# Mutating a nanobody against shikimate kinase

The target was shikimate kinase from unclassified Ignavibacteria: MGSRRKNLIYLTGFMGSGKSTIAPILANTLGYSYRDIDSEIELATGKRVSELFTDHGEKYFRDVERRLLQEASRLQGCIISLGGGTIANEINLQIVKSSGVLIYLAATVDQIMRRVRNKSNRPLLLTPDGERLSEDALQRRIAILLRERIPYYEQADVTVVTGDQPVGLTIDKIVRSINGLVE

The starting binder was a 124-residue nanobody (VHH): QVQLQESGGGLVQAGGSLRLSCATSTHISNFKAMAWFRQAPGKEREFVAVLIIIIGFIDYANSVKNRFTISRDNAKNTVYLQMNSLKPEDTAVYYCAARGKPGLPDIPEDYDNWGQGTQVTVSS

Predicted complex (target, then binder):
Amino acid sequence: MGSRRKNLIYLTGFMGSGKSTIAPILANTLGYSYRDIDSEIELATGKRVSELFTDHGEKYFRDVERRLLQEASRLQGCIISLGGGTIANEINLQIVKSSGVLIYLAATVDQIMRRVRNKSNRPLLLTPDGERLSEDALQRRIAILLRERIPYYEQADVTVVTGDQPVGLTIDKIVRSINGLVE
Amino acid sequence: QVQLQESGGGLVQAGGSLRLSCATSTHISNFKAMAWFRQAPGKEREFVAVLIIIIGFIDYANSVKNRFTISRDNAKNTVYLQMNSLKPEDTAVYYCAARGKPGLPDIPEDYDNWGQGTQVTVSS
Repeated sequence: MGSRRKNLIYLTGFMGSGKSTIAPILANTLGYSYRDIDSEIELATGKRVSELFTDHGEKYFRDVERRLLQEASRLQGCIISLGGGTIANEINLQIVKSSGVLIYLAATVDQIMRRVRNKSNRPLLLTPDGERLSEDALQRRIAILLRERIPYYEQADVTVVTGDQPVGLTIDKIVRSINGLVE
Repeated sequence: QVQLQESGGGLVQAGGSLRLSCATSTHISNFKAMAWFRQAPGKEREFVAVLIIIIGFIDYANSVKNRFTISRDNAKNTVYLQMNSLKPEDTAVYYCAARGKPGLPDIPEDYDNWGQGTQVTVSS
């Protein structure tokens, strides 16, 4: 029983794709540890992600994110849940793809809208004044972000559609899809 | 070899409508994206509309937004472009494109499968 060199797994996908639910369950299923990059950023800085955006701006947040991603890329036997924008950067994408298996959790636009409609804690989904976007403005913002990010998500080693099915079925699909990639 | 074939072009008066079809020789789900581009005489091929297959994301060039609608019929392996309120400026050869590889939604060079095109002519 030894650790395997290719058992670092990254989950990417837009907000509302189910990463935070799926990642810890997948880790438990595989006997892996689990890290959430946004949680690691919050621990390292002592601030919530929303506060980092408000106080220091997106560039600062992305710089911290990259540094913590570099540290995480040295782990083994780990599932790393990425933020929705983490790999929408060529440097970060290369770190991820060179160090592990990248899985895109793909949710339809309709599913994303339903899942994020009532959540106002995501900085990129708020007005400059920190207020909720109207439904039309939210839809436009999500479309803009998806258009930017889709070319990066498409570079994942594996894509698994997340739907309304029980999470166990999604986990089963992931495990089948990574067979031969982590071993 | 994947083949794409457009149909439905023709001559129409300003304000009219046309529906373009793009039949593919394979399941639409085999592509990451399908798109429509157009090329007017003397101009570069320009983006019209895109459908990102797996998530159902759709986007349009600003010049056609609210007038054109991209859609699909998976059973017929066909993507459509419904063109309403046509203007003389919409006159062009319309191309269907598909990509199986990652790429930008609106960059013709990122698409690796192309139809031969269908002429749309909008008269005033």

Residues are numbered sequentially along each chain, without an antibody numbering scheme. Nothing was tested at the bench: all structures and all effects on binding are model predictions.

The site lay along a helical stretch of the target bearing A143, L146, R147, I150, P151, E154 and Q155. Beside it were A106, A107, T108 and V109, and the strand residues Y104, T159 and V161. The binder's CDR2 covered the mostly nonpolar part of this surface, while CDR3 ran from R147 to Q155 and CDR1 reached E154. Each variant carried one mutation and was compared with the working design, the best obtained up to that point.

## S29→D

Introducing S29→D brought a decline in predicted binding. Neither serine nor aspartate at this CDR1 position kept a steady contact with the target. Elsewhere, the binder's I54 gained a contact with the target's T159, but the contacts do not explain the decline. S29 was kept.

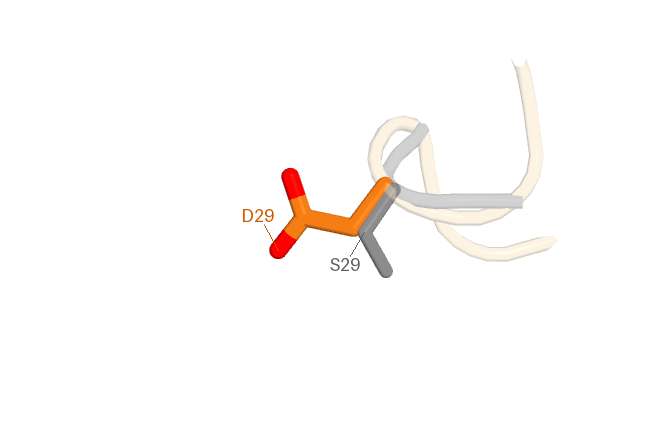
S29→D, with no target residue near enough to draw; close-ups show the old side chain in gray, the new in orange and target residues in blue. Each close-up shows one of several predicted models, with close polar atoms joined by dashes; only those that persist from model to model count as bonds in the text.

## I54→W

With I54→W, predicted binding was far down on the working design. In CDR2, I54 had rested against the target's V161, whereas the tryptophan variant could not be docked reliably. The indole ring was probably too bulky for the space beside the strands.

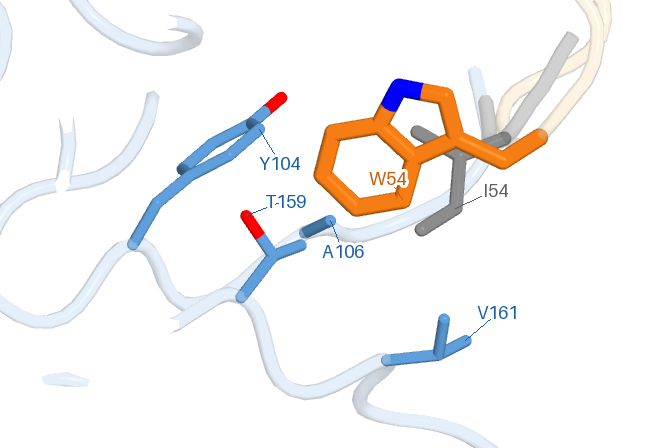
I54→W laid onto the earlier design's pose, with the target's Y104, A106, T159 and V161.

## G56→W

Under G56→W, modelled binding was impaired. G56 in CDR2 had only grazed the target's V109, and the variant's placement was uncertain. Glycine allows backbone angles that other residues resist, so tryptophan may have distorted the loop or simply crowded it.

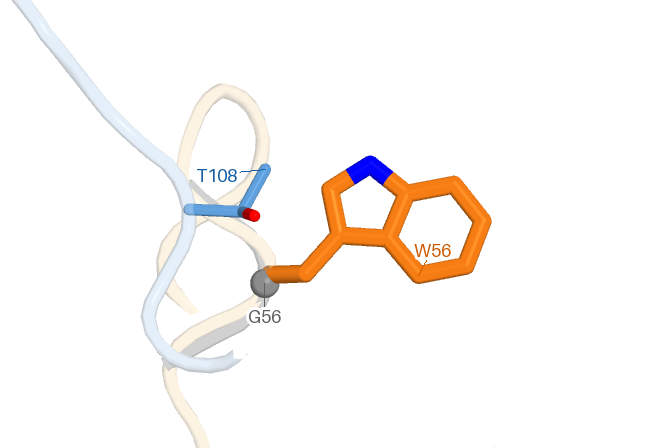
G56→W beside the target's T108.

## I54→Q

Introduced into the working design, I54→Q produced a loss in predicted binding. Glutamine lay against the target's T159 instead of V161. The neighboring binder residue, I55, lost its contacts with A107 and I150 and its backbone hydrogen bond to V109. A longer, polar side chain apparently unsettled this part of CDR2, and the isoleucine stayed.

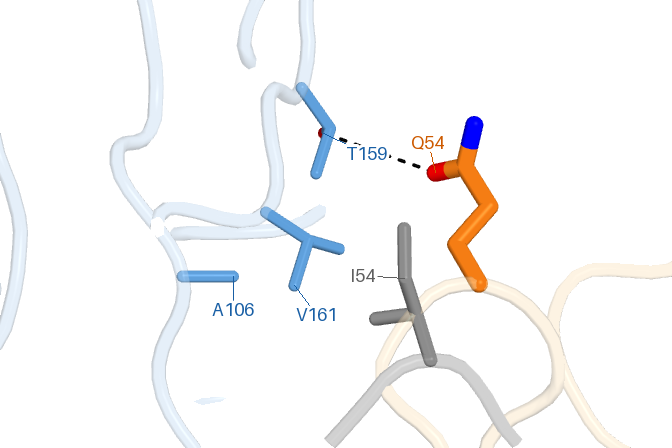
I54→Q with the target's A106, T159 and V161.

## L104→G

L104→G left the binder's predicted hold on the target much tighter. The CDR3 leucine had leaned on the target's P151, which glycine hardly reached, and the binder's D106 gained close contact with R147. Removing the side chain may have relieved crowding or let the loop settle more comfortably. A hydrophobic contact, then, need not be worth keeping. This variant became the working design.

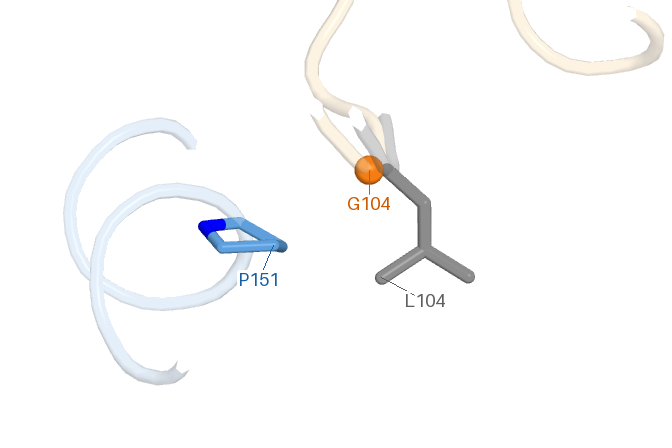
L104→G beside the target's P151.

## D59→H

Relative to the working design, D59→H was predicted to be roughly neutral. D59 in CDR2 had formed a salt bridge with the target's R147. Histidine lay against that arginine and hydrogen-bonded to it, while the binder's D106 lost its close packing there. The new interactions seemingly made up for the ion pair, but with no clear gain, D59 was retained.

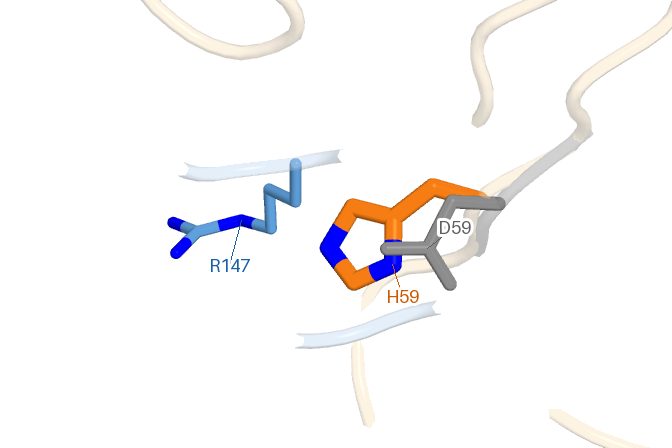
D59→H with the target's R147.

## P105→L

Introducing P105→L gave an improvement in computed binding. The CDR3 proline had touched the target's R147 and P151, and leucine kept these contacts while also reaching I150. The binder's D106 lost its packing and salt bridge with R147, suggesting that fuller nonpolar coverage of the helix was worth more than that ion pair. The working design now carried L104→G/P105→L.

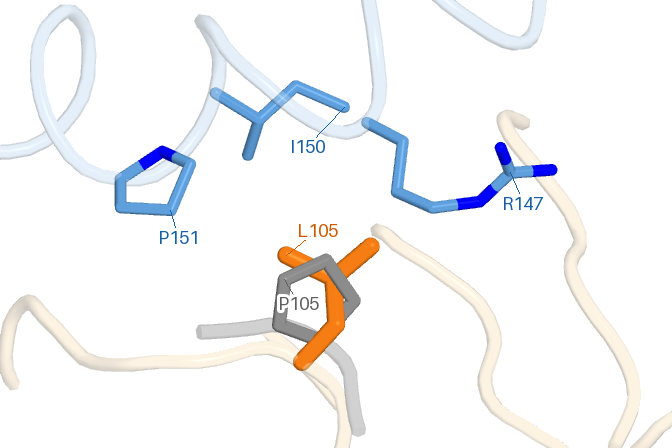
P105→L with the target's R147, I150 and P151.

## P102→L

With P102→L, predicted binding fell far below that of the working design. Leucine met the target's E154 and Q155, as the CDR3 proline had. However, the binder's G103 lost its backbone hydrogen bond to E154, and K32 lost contact with the same glutamate. Proline's rigid ring probably held the loop in a shape that supported these interactions. The return of the salt bridge between D106 and R147 did not compensate.

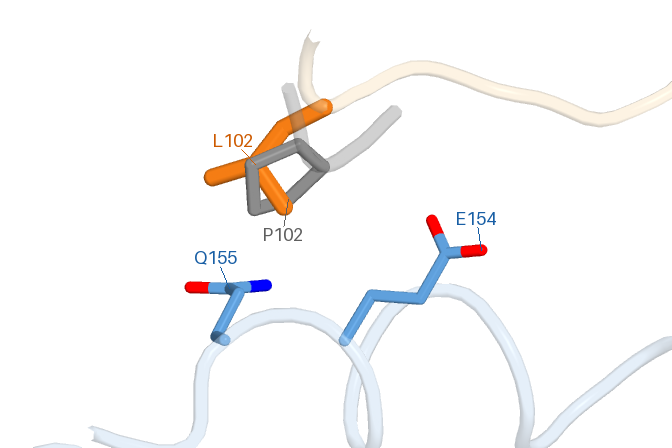
P102→L with the target's E154 and Q155.

## I55→L

Modelled binding under I55→L was severely impaired. In CDR2, I55 had nestled against the target's A106, A107 and I150, with a backbone hydrogen bond to V109. Leucine preserved all of this except the A107 contact. So small a change explains the large penalty only in part, but it suggests that the niche suited isoleucine's branch close to the backbone.

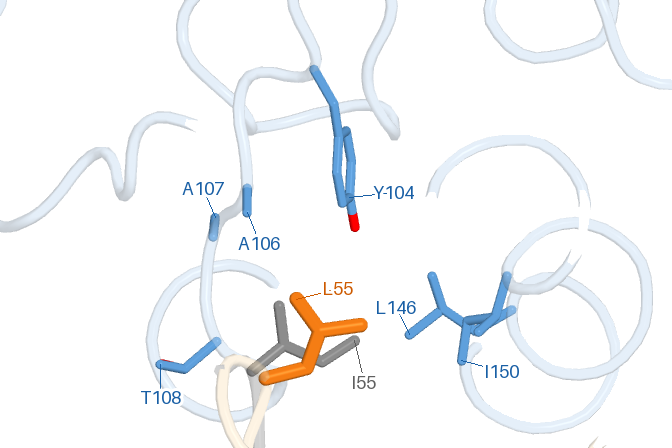
I55→L among the target's Y104, A106, A107, T108, L146 and I150.

## L105→D

In the working design, L105→D produced a large loss in predicted binding. Leucine had spanned the target's R147, I150 and P151, while aspartate made no lasting contact, even with the positively charged arginine. The binder's D106 regained its salt bridge to R147, but a short, charged side chain seemed a poor match for this nonpolar patch.

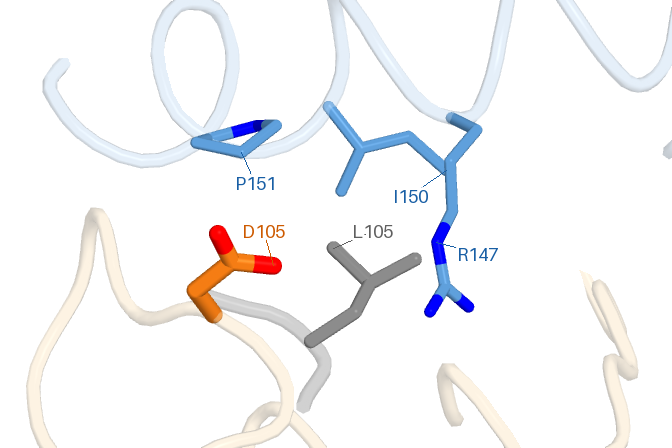
L105→D with the target's R147, I150 and P151.

## K32→N

K32→N left the computed hold on the target much looser. The CDR1 lysine had lain against the target's E154, and with asparagine no dependable binding arrangement emerged. Lysine's reach and positive charge may both have mattered beside the glutamate, although it had not formed a salt bridge.

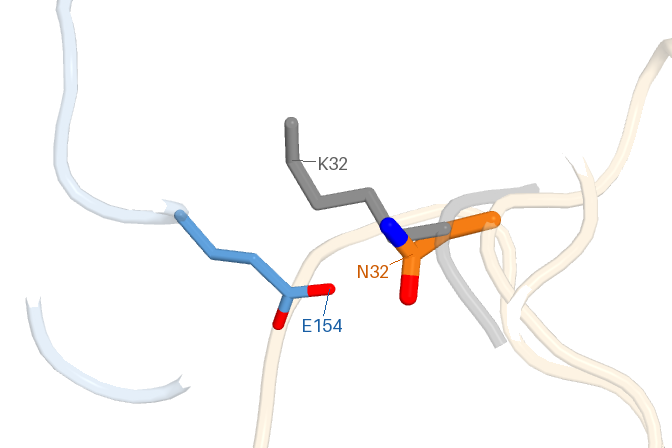
K32→N beside the target's E154.

## I52→L

I52→L was predicted to be strongly detrimental. Both side chains at this CDR2 position touched the target's I150, but in the variant the binder's F57 no longer did. Moving the branch point probably disturbed how the binder's side chains fitted together around I150.

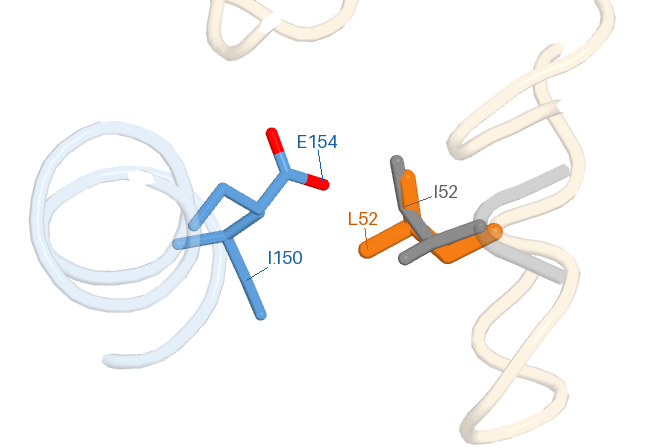
I52→L with the target's I150 and E154.

## L105→S

Introducing L105→S brought a steep decline in predicted binding. Serine only brushed the target's R147 and gave up leucine's contacts with I150 and P151. The binder's D106 recovered its packing and salt bridge with R147. Since serine is uncharged, the earlier loss with aspartate probably reflected missing nonpolar bulk as well as any effect of charge.

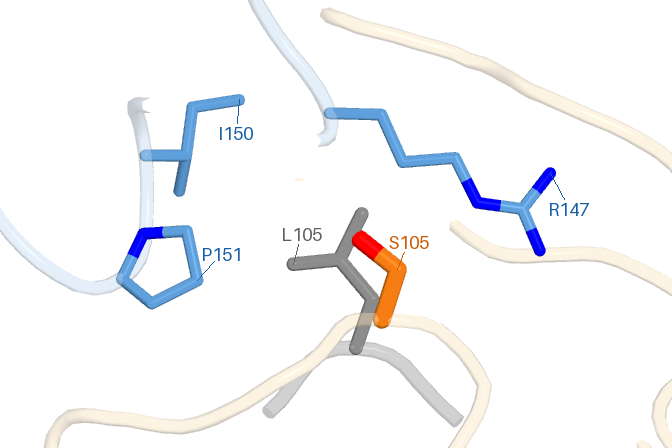
L105→S with the target's R147, I150 and P151.

## F57→V

With F57→V, modelled binding was sharply down. The CDR2 phenylalanine had sat among the target's V109, A143, L146, R147 and I150, and the valine variant could not be placed with confidence. Valine is hydrophobic but was presumably too small to fill that space.

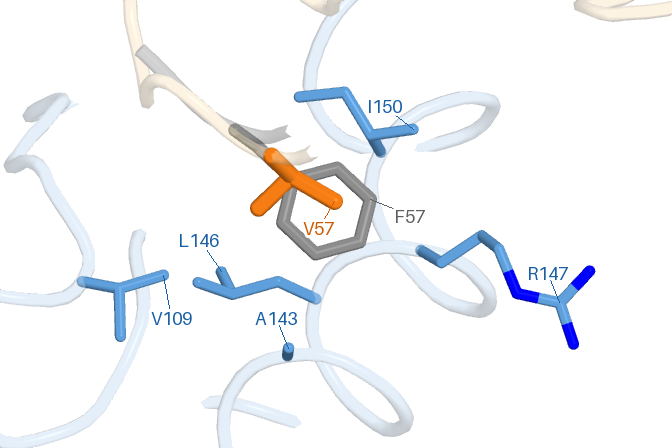
F57→V among the target's V109, A143, L146, R147 and I150.

## F57→G

Under F57→G, predicted binding was heavily impaired. Glycine removed the ring that had linked the target's V109 to the helix around L146, and again no reliable complex was obtained. Together with the valine result, this suggested that F57 was an anchor.

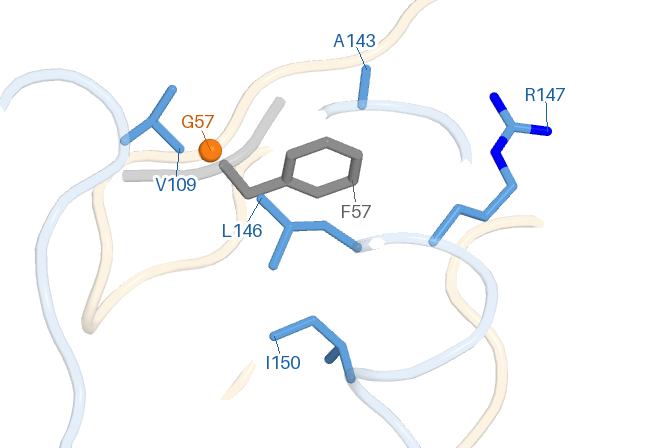
F57→G among the target's V109, A143, L146, R147 and I150.

## I54→V

Introduced into the working design, I54→V produced essentially no net change in predicted binding. I54 by now touched the target's A106 as well as V161, and valine kept only A106. The V161 contact thus appeared dispensable, so its loss alone probably did not explain the glutamine result. I54 was retained.

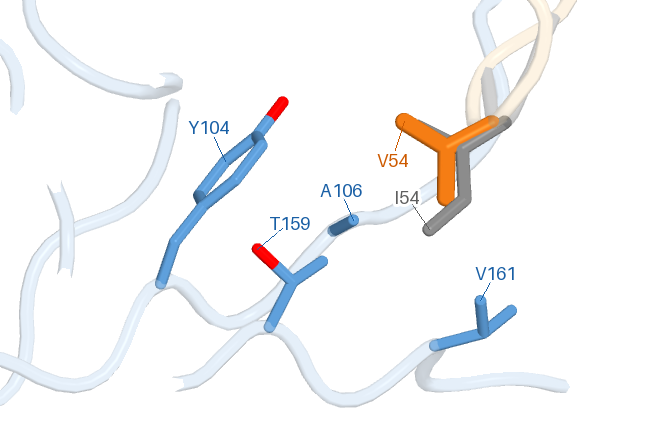
I54→V with the target's Y104, A106, T159 and V161.

## L105→I

L105→I left the predicted hold on the target looser. Isoleucine kept contact with the target's R147 but missed I150 and P151, and the binder's D106 re-formed its salt bridge to R147. The penalty was smaller than with aspartate or serine, suggesting that nonpolar bulk helped but leucine's shape was needed to span the patch.

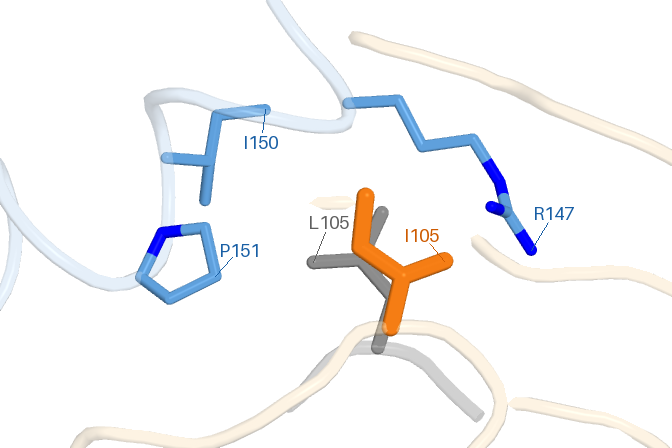
L105→I with the target's R147, I150 and P151.

## The final design

The best design carried L104→G/P105→L: QVQLQESGGGLVQAGGSLRLSCATSTHISNFKAMAWFRQAPGKEREFVAVLIIIIGFIDYANSVKNRFTISRDNAKNTVYLQMNSLKPEDTAVYYCAARGKPGGLDIPEDYDNWGQGTQVTVSS

It was predicted to bind far better than the starting nanobody, and its interface was modelled with confidence.

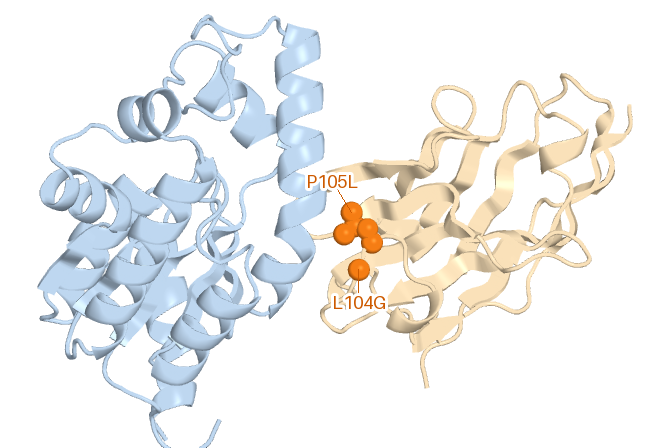
The final complex, with the target in pale blue, the binder in pale orange and the changes from L104→G/P105→L as orange spheres.

## What this target wants from a binder

The predictions favored closely fitted nonpolar side chains around the target's I150: isoleucine at binder positions 52 and 55, a large aromatic ring at 57 and leucine at 105. Shape mattered, since exchanging leucine and isoleucine was unfavorable at 52, 55 and 105. Position 54 accepted a compact hydrophobic residue, either isoleucine or valine, and glycine was preferred at 56 and 104.

At the target's E154, the models favored K32 and P102, alongside a salt bridge from R99 and a backbone hydrogen bond from G103. R147 accepted either aspartate or histidine at binder position 59. Its salt bridge with D106 appeared expendable, returning in several variants predicted to bind less well.

The predictions argued against tryptophan at 54 or 56, glutamine at 54, aspartate at 29, shrinking F57, and short polar side chains at 32 or 105.